User: The target is a MoaD/ThiS family protein from an uncultured archaeon: MERNGTRETGRPGRPDIRLDGRKTAVVGRPGSVRELLALLKISPQEALVRVDGKIRPDGFGLAGAKKVEIIRVVFGG
The starting binder is this nanobody: QVQLQESGGGLVQAGGSLRLSCAASGRTDSTYFMGWFRQAPGKEREFVAAVYWIGGSTYYADSVKGRFTISRDNAKNTVFLQMNSLKPEDTAVYYCAGSTLLIVSDGPEFYDYWGKGTQVTVSS

Backbone model:
């Protein structure tokens, strides 16, 4: 899935974001894992986030990231 | 709550064009994205396109990019899908969908409102 009709000359490309395996795009350009999860309305306690192949904490910056995978987890009912 | 009604489906020759419409009624003020999915027989429902209602940003599946154009008329609460250069593999039931989230996803589970679908058949 690719954003159309938008040109952001001079800015880094947007990462490929996956939420539970689904291609996902968000409004805006979140600067950190925490900001991204907030746009998705996901608590940091409810998800693991892999940035460019490595699990990262919610404070991790997303500048230059190419792929972000968000895996929602269940902490006992 | 929000009701979605598709129209504009039909039978068309390969290489032809169709324009689908989706009228939204009810409380639409919390709907941030509207778009289209499609489902061919024996396949899963597949994302086609979506538009950010307020900002107008558009999103497309790779399989339709360059051939399909999504647009909106905010005054009429209506979303359109202009489908050009149609191929037989575009044959499917097309569903209008709406999301109350500030995201667009190719997963149908992230959309809150669905129309009943309109059949598009592309013959060779």
């Amino acid at each position: 899935m690719e954003r159309n009709g938008t040109r952001e000359t001079g800015r880094p490309g947007r990462p490929d974001i996956r939420l539970d395996g689904r291609k996902t795009a968000v409004v805006g350009r979140p600067g950190s894992v925490r900001e991204l999860l907030a746009l998705l309305k996901i608590s940091p306690q409810e998800a693991l986030v892999r940035v460019d192949g490595k699990i990262r904490p919610d404070g991790f910056g997303l500048a230059g990231a190419k792929k972000v995978e968000i895996i929602r987890v269940v902490f006992g009912g | 709550q929000v009701q979605l009604q598709e129209s504009g489906g039909g039978l068309v020759q390969a290489g032809g064009s169709l324009r689908l419409s989706c009228a939204a009624s009810g409380r639409t003020d919390s709907t941030y994205f509207m778009g289209w999915f499609r489902q061919a027989p024996g396949k899963e429902r597949e994302f086609v396109a979506a538009v950010y209602w307020i900002g107008g940003s558009t999103y497309y599946a790779d399989s339709v990019k360059g051939r399909f154009t999504i647009s909106r008329d905010n005054a009429k609460n209506t979303v359109f899908l202009q489908m050009n250069s149609l191929k037989p593999e575009d044959t499917a039931v097309y569903y209008c969908a709406g999301s109350t989230l500030l995201i667009v996803s190719d997963g149908p589970e992230f959309y809150d409102y669905w129309g009943k679908g309109t059949q598009v058949t592309v013959s060779s």
Which site are we considering?

Reply: It spans target strand residues L19, R22 to V26 and R72, helix residues L39 and L40, and loop residues M1 to N4, D20, V27 and K41. Numbering is sequential along each chain, with no antibody scheme. Every structure and effect here is computed rather than measured, resting on a predictive model's assessment of the interface.

User: What do binder edits L102->Q and S105->H in CDR3 do?

Reply: They are predicted to diminish binding relative to the start, our current lead. Glutamine adds polarity and histidine adds bulk, but neither design is placed reliably on the target, so contacts cannot explain the loss.

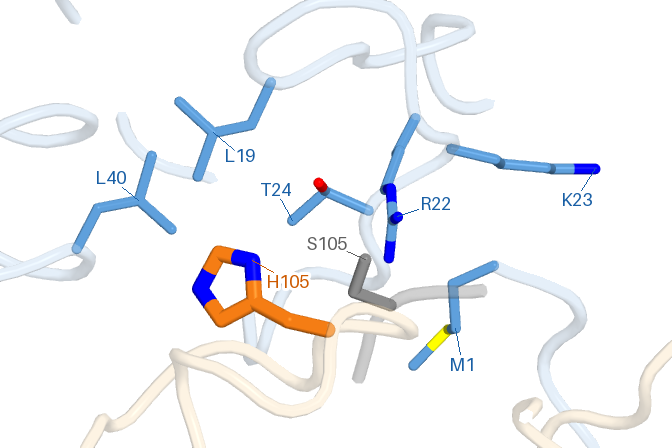
S105->H near target R22, K23 and T24, with the old side chain gray, the new one orange and target residues blue. Throughout, dashed lines are the polar contacts of just the one model drawn; the description keeps to bonds found in a majority of the models.

User: And T100->Y, I103->V and V104->L, also in CDR3?

Reply: This variant ranks worse. It adds an aromatic ring and resizes neighboring hydrophobic side chains, and its placement remains uncertain.

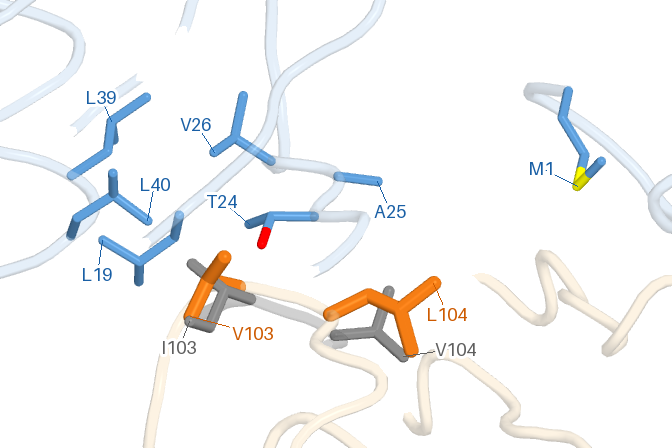
I103->V and V104->L near target A25, V26 and L40.

User: What about F33->Y in CDR1 with V104->H?

Reply: Predicted affinity decreases. Both positions become more polar, with no dependable structure to show what they face.

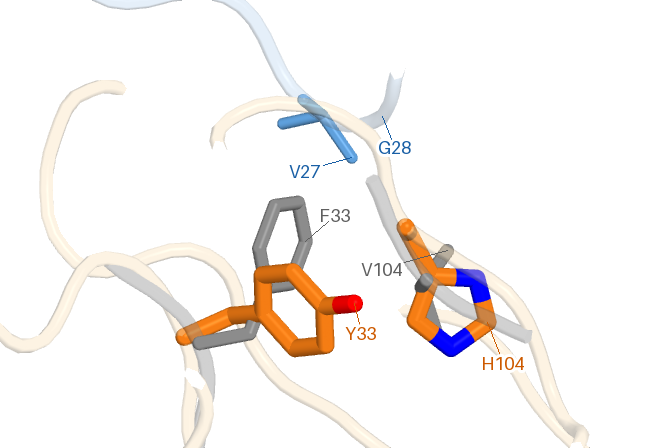
V104->H and F33->Y by target V27 and G28, with the old binder laid onto the new pose.

User: Y59->E in CDR2, with L102->F and F110->I in CDR3?

Reply: That is a predicted loss. Two rings give way to an acid and a branched chain while another appears at 102, but the docking is too uncertain to interpret.

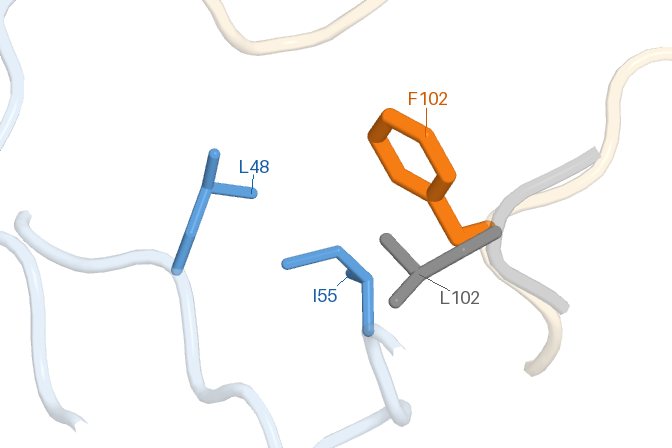
L102->F by target L48 and I55, with the old binder superposed on the new pose.

User: How does S105->H fare with E109->D in CDR3?

Reply: It ranks worse than the start. Aspartate keeps the negative charge with less reach, though no partner can be assigned to it.

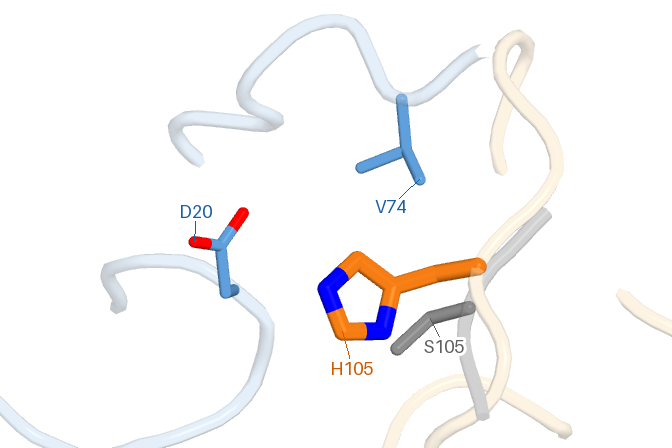
S105->H near target D20 and V74, with the old binder overlaid on the new pose.

User: Suppose L102->Q, I103->A and S105->H come together?

Reply: Predicted affinity decreases. CDR3 gives up two large hydrophobic side chains, and the binder's position is still unresolved.

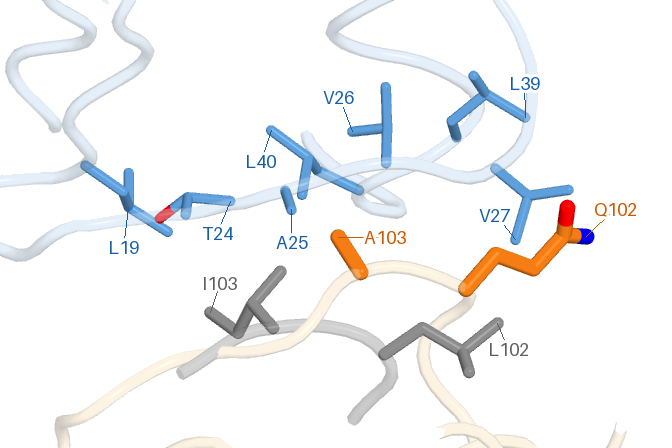
I103->A and L102->Q near target V26, V27 and L39.

User: What of Y52->F and T58->V in CDR2, plus L102->I?

Reply: They are predicted to diminish binding. CDR2 loses two hydroxyl groups, but without a trustworthy pose the cause is unknown.

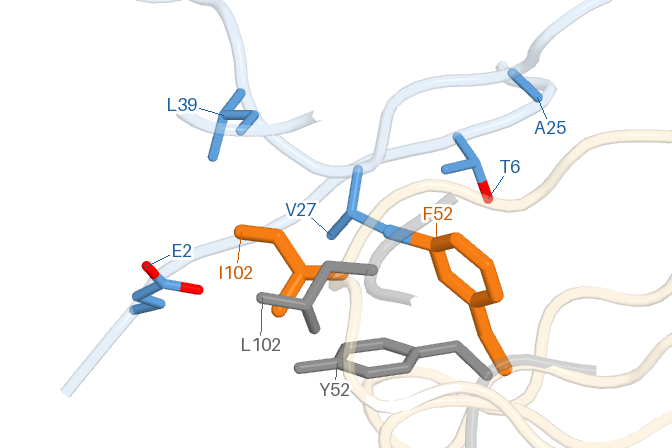
L102->I and Y52->F near target A25, V27 and L39.

User: And Y59->I with D106->E in CDR3?

Reply: The pair ranks worse, so the start remains the current lead. A ring goes and an acid lengthens, with no reliable contacts to explain the result.

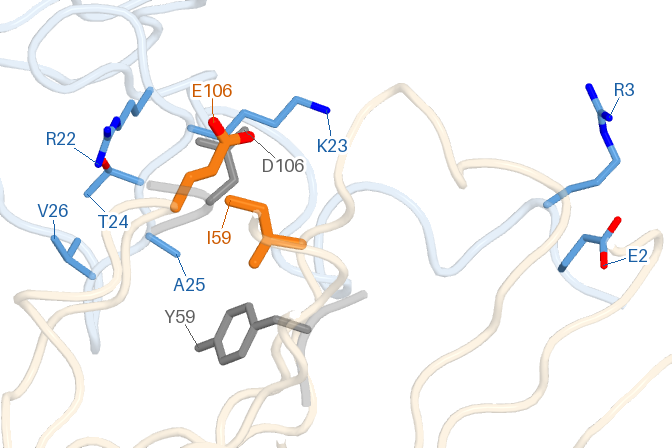
D106->E and Y59->I near target R3, K23 and A25.

User: What happens with T31->I in CDR1, L102->Q and I103->A?

Reply: Predicted affinity increases greatly, and all three edits carry forward in the current lead. The binder now has a defined pose. Its Q102 forms backbone-to-backbone hydrogen bonds with target V27 and L39 and rests against both, while its A103 sits against target V26. Binder I31 makes no consistent target contact.

A small residue at 103 may let CDR3 approach closely enough for backbone pairing. However, the same two CDR3 edits ranked worse alongside S105->H, so keeping S105, gaining I31, or both may matter. No single edit can be credited.

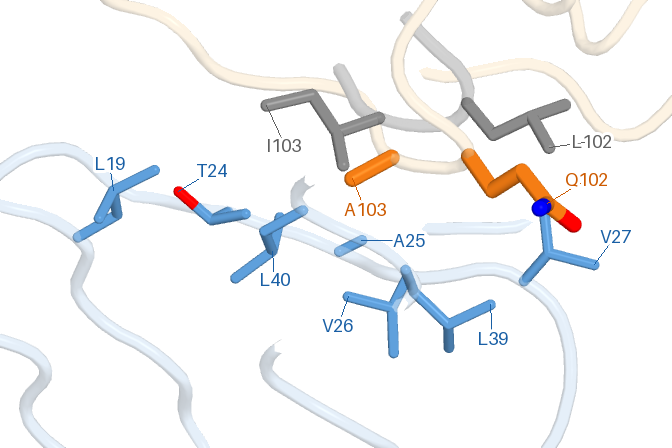
I103->A and L102->Q beside target V26, V27, L39 and L40.

User: From there, what do S105->H, D106->E and E109->D do?

Reply: They bring a large predicted loss, and the pose becomes uncertain. In the current lead, binder S105 grazes target M1 and R22 to T24, binder D106 hydrogen bonds to the backbone of target K23, and binder E109 forms a salt bridge with target R22. Histidine might crowd this strand, or the shorter acid might miss the arginine.

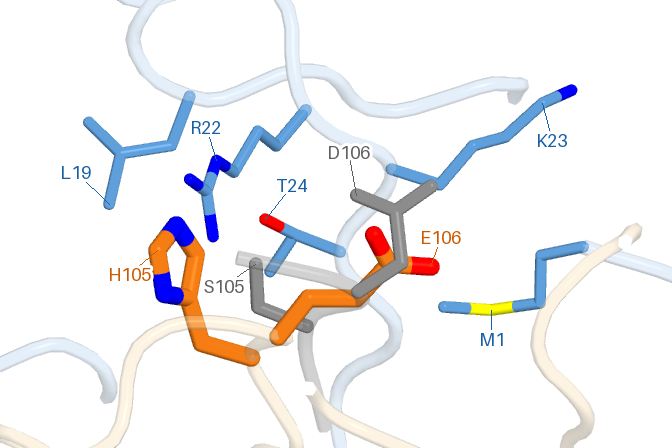
S105->H and D106->E near target M1, R22, K23 and T24.

User: How about Q102->P, V104->F and D106->S?

Reply: The variant ranks far worse and has no reliable placement. Binder Q102, V104 and D106 pair their backbones with target V27, A25 and K23, respectively. Proline lacks an amide hydrogen and restricts the backbone, so it could disrupt this pairing, although the other edits may contribute.

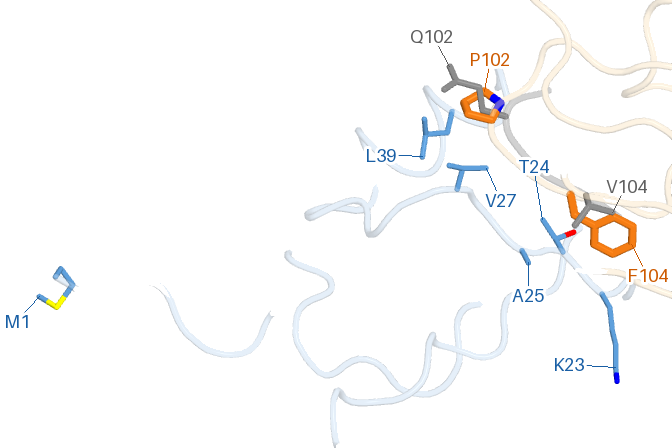
V104->F and Q102->P near target M1, A25, V27 and L39.

User: Y52->E with F110->L?

Reply: The modelled interface deteriorates sharply. Binder E52 still touches target V27, as tyrosine does, but sets a charge beside a nonpolar side chain. Binder F110 lies against target L19, R22 and R72, whereas leucine only brushes target L19 and L40, suggesting that the broad ring matters. Binder F33 and A103 gain packing, but binder L101 and V104 lose some, and a hydrogen bond from binder T100 to target K41 goes.

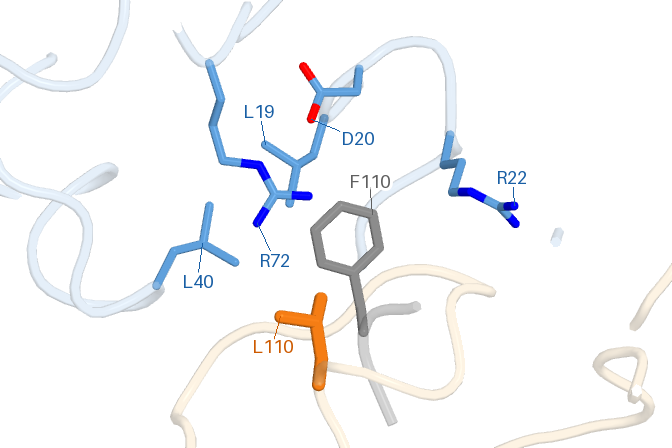
F110->L among target L19, D20, R22, L40 and R72.

User: What about D106->E and Y111->W in CDR3?

Reply: They are predicted to boost binding, and both join the current lead. Binder E106 keeps the backbone pairing and packing with target K23. It trades aspartate's additional hydrogen bond there for one to the backbone of target M1, which it also lies against. Binder S105 gains a hydrogen bond and packing with target T24, while binder T100 loses a backbone hydrogen bond to target K41 and binder V104 stops packing against target A25.

Neither residue at binder 111 contacts the target steadily, so glutamate's reach is a plausible explanation. Still, D106->E is not isolated, and it also appears in two losing variants.

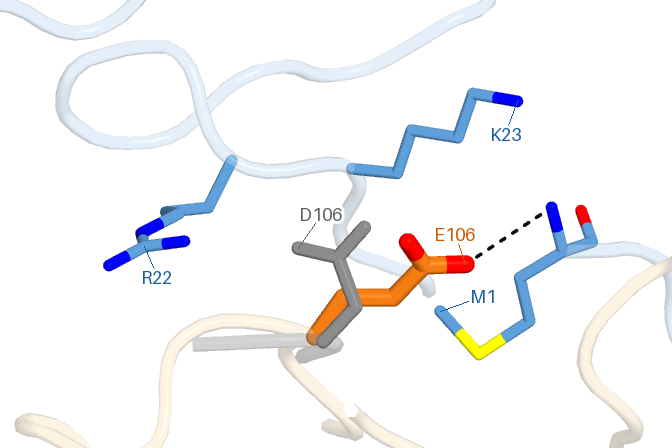
D106->E beside target M1, R22 and K23.

User: And F33->Y with S57->W in CDR2?

Reply: Predicted affinity decreases steeply. Either ring at binder 33 touches target V27. Binder S57 hydrogen bonds to target R3, whereas tryptophan spreads over target R7, A25 and V27. Meanwhile, binder Q102 loses its backbone bond and packing with target V27, so the bulky indole may be displacing CDR3.

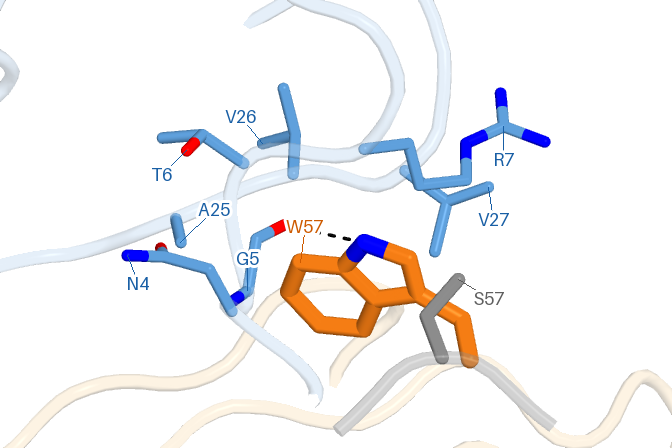
S57->W near target R7, A25 and V27.

User: What follows from A103->M, G107->Y and E109->F, all in CDR3?

Reply: A large predicted loss follows, with no dependable pose. All three add bulk. Binder A103 fits against target V26 and binder G107 skims target R22, so room may be limited. Phenylalanine also cannot replace the salt bridge from binder E109 to that arginine.

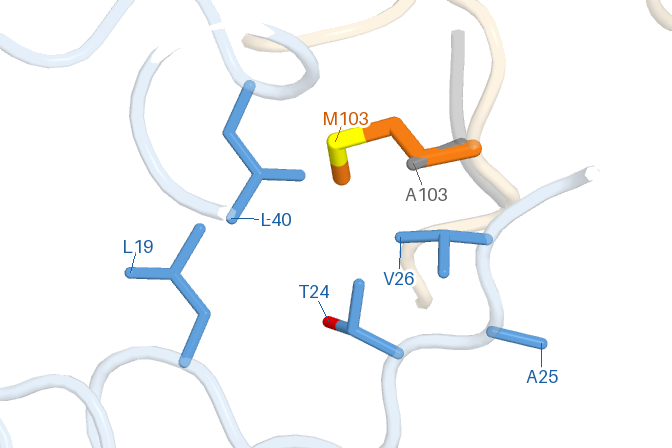
A103->M near target L19, V26 and L40.

User: E109->D together with F110->L?

Reply: The modelled interface deteriorates markedly. The shorter acid switches its salt bridge from target R22 to R72. Binder F110 covers target L19, D20, R22 and R72, and of these leucine keeps only L19. Despite new contacts, including a salt bridge from binder D62 to target K23, binder T100 and Q102 lose hydrogen bonds to target K41 and L39, respectively. The smaller pair may let the loop shift.

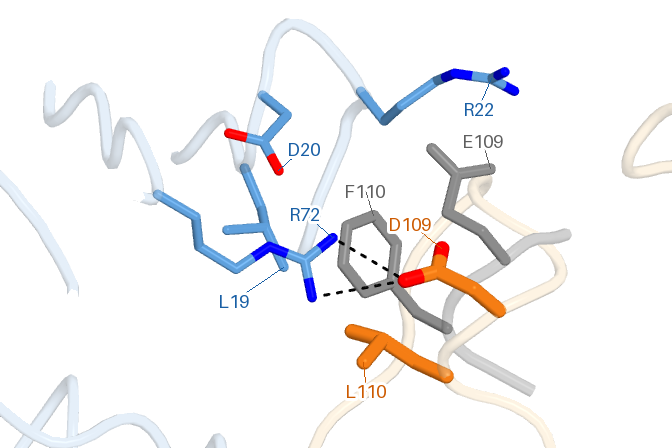
F110->L and E109->D beside target L19, D20, R22 and R72.

User: How do Y52->I, T100->D and E109->D fare?

Reply: They rank far worse, and the binder's placement becomes unclear. The edits alter binder Y52's packing against target V27, binder T100's hydrogen bond to target K41, and binder E109's salt bridge to target R22. Aspartate near a lysine looks attractive, but any benefit is hidden in this combination.

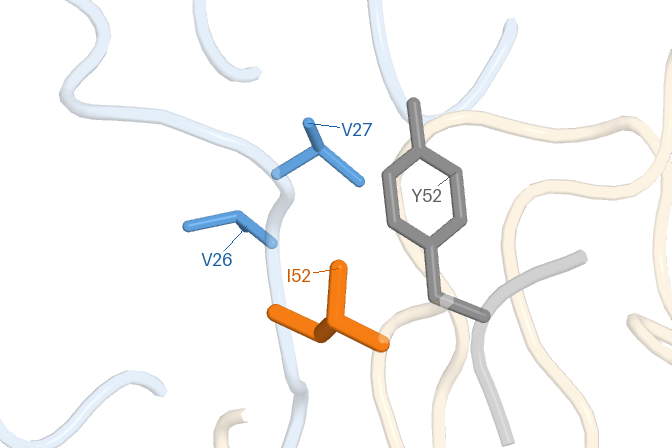
Y52->I beside target V26 and V27.

User: And Y59->Q with V104->M?

Reply: These are predicted to diminish binding greatly. Binder Y59 lies across target M1, R3 and A25, while glutamine merely grazes target K23. Binder M104 keeps valine's backbone bond with target A25 but loses its contact with target M1. Reduced packing around that methionine may explain the loss, even though binder A103 gains contact with target L40.

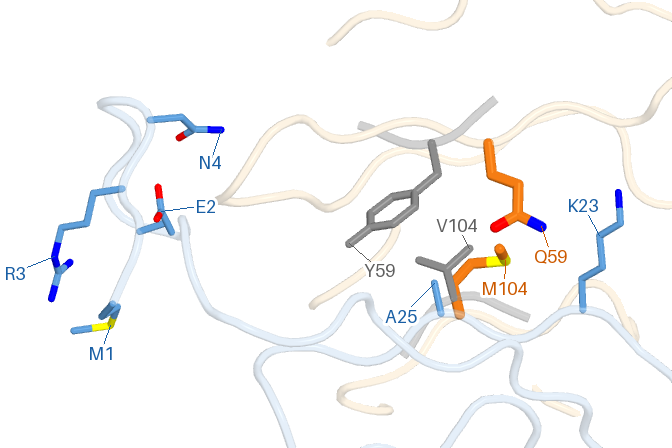
V104->M and Y59->Q near target M1, R3, K23 and A25.

User: Where does that leave the design?

Reply: The overall best carries T31->I, L102->Q, I103->A, D106->E and Y111->W: QVQLQESGGGLVQAGGSLRLSCAASGRTDSIYFMGWFRQAPGKEREFVAAVYWIGGSTYYADSVKGRFTISRDNAKNTVFLQMNSLKPEDTAVYYCAGSTLQAVSEGPEFWDYWGKGTQVTVSS
It ranks far better than the start and has a confidently modelled interface, though whether it really binds is unknown.

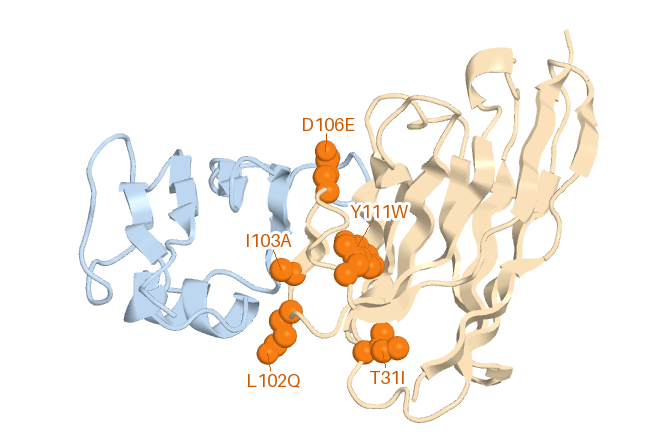
The whole complex, with the target pale blue, the binder pale orange and side chains that differ from the start as orange spheres.

User: What does this target want from a binder?

Reply: The predictions favor a CDR3 whose backbone pairs with target V27, A25 and K23 through binder Q102, V104 and E106. Along that stretch, they favor a small side chain at binder 103 against target V26, a small hydrogen-bonding one at 105 for target T24, and a long acid at 106 reaching target M1. On the flanks, binder T100 hydrogen bonds to target K41, hydrophobic binder L101 meets target L40, binder E109 pairs with target R22, and binder F110's ring covers the patch around target L19. Outside CDR3, they favor aromatics at binder 33 and 52 against target V27 and at 59 over target M1, with small, polar residues at binder 57 and 58.

They disfavor variants with proline at binder 102, extra bulk at 57, 103 to 105 or 107, a shortened or missing acid at 109, or no ring at 52, 59 or 110. Because the edits come in groups, each preference for a single position remains an inference.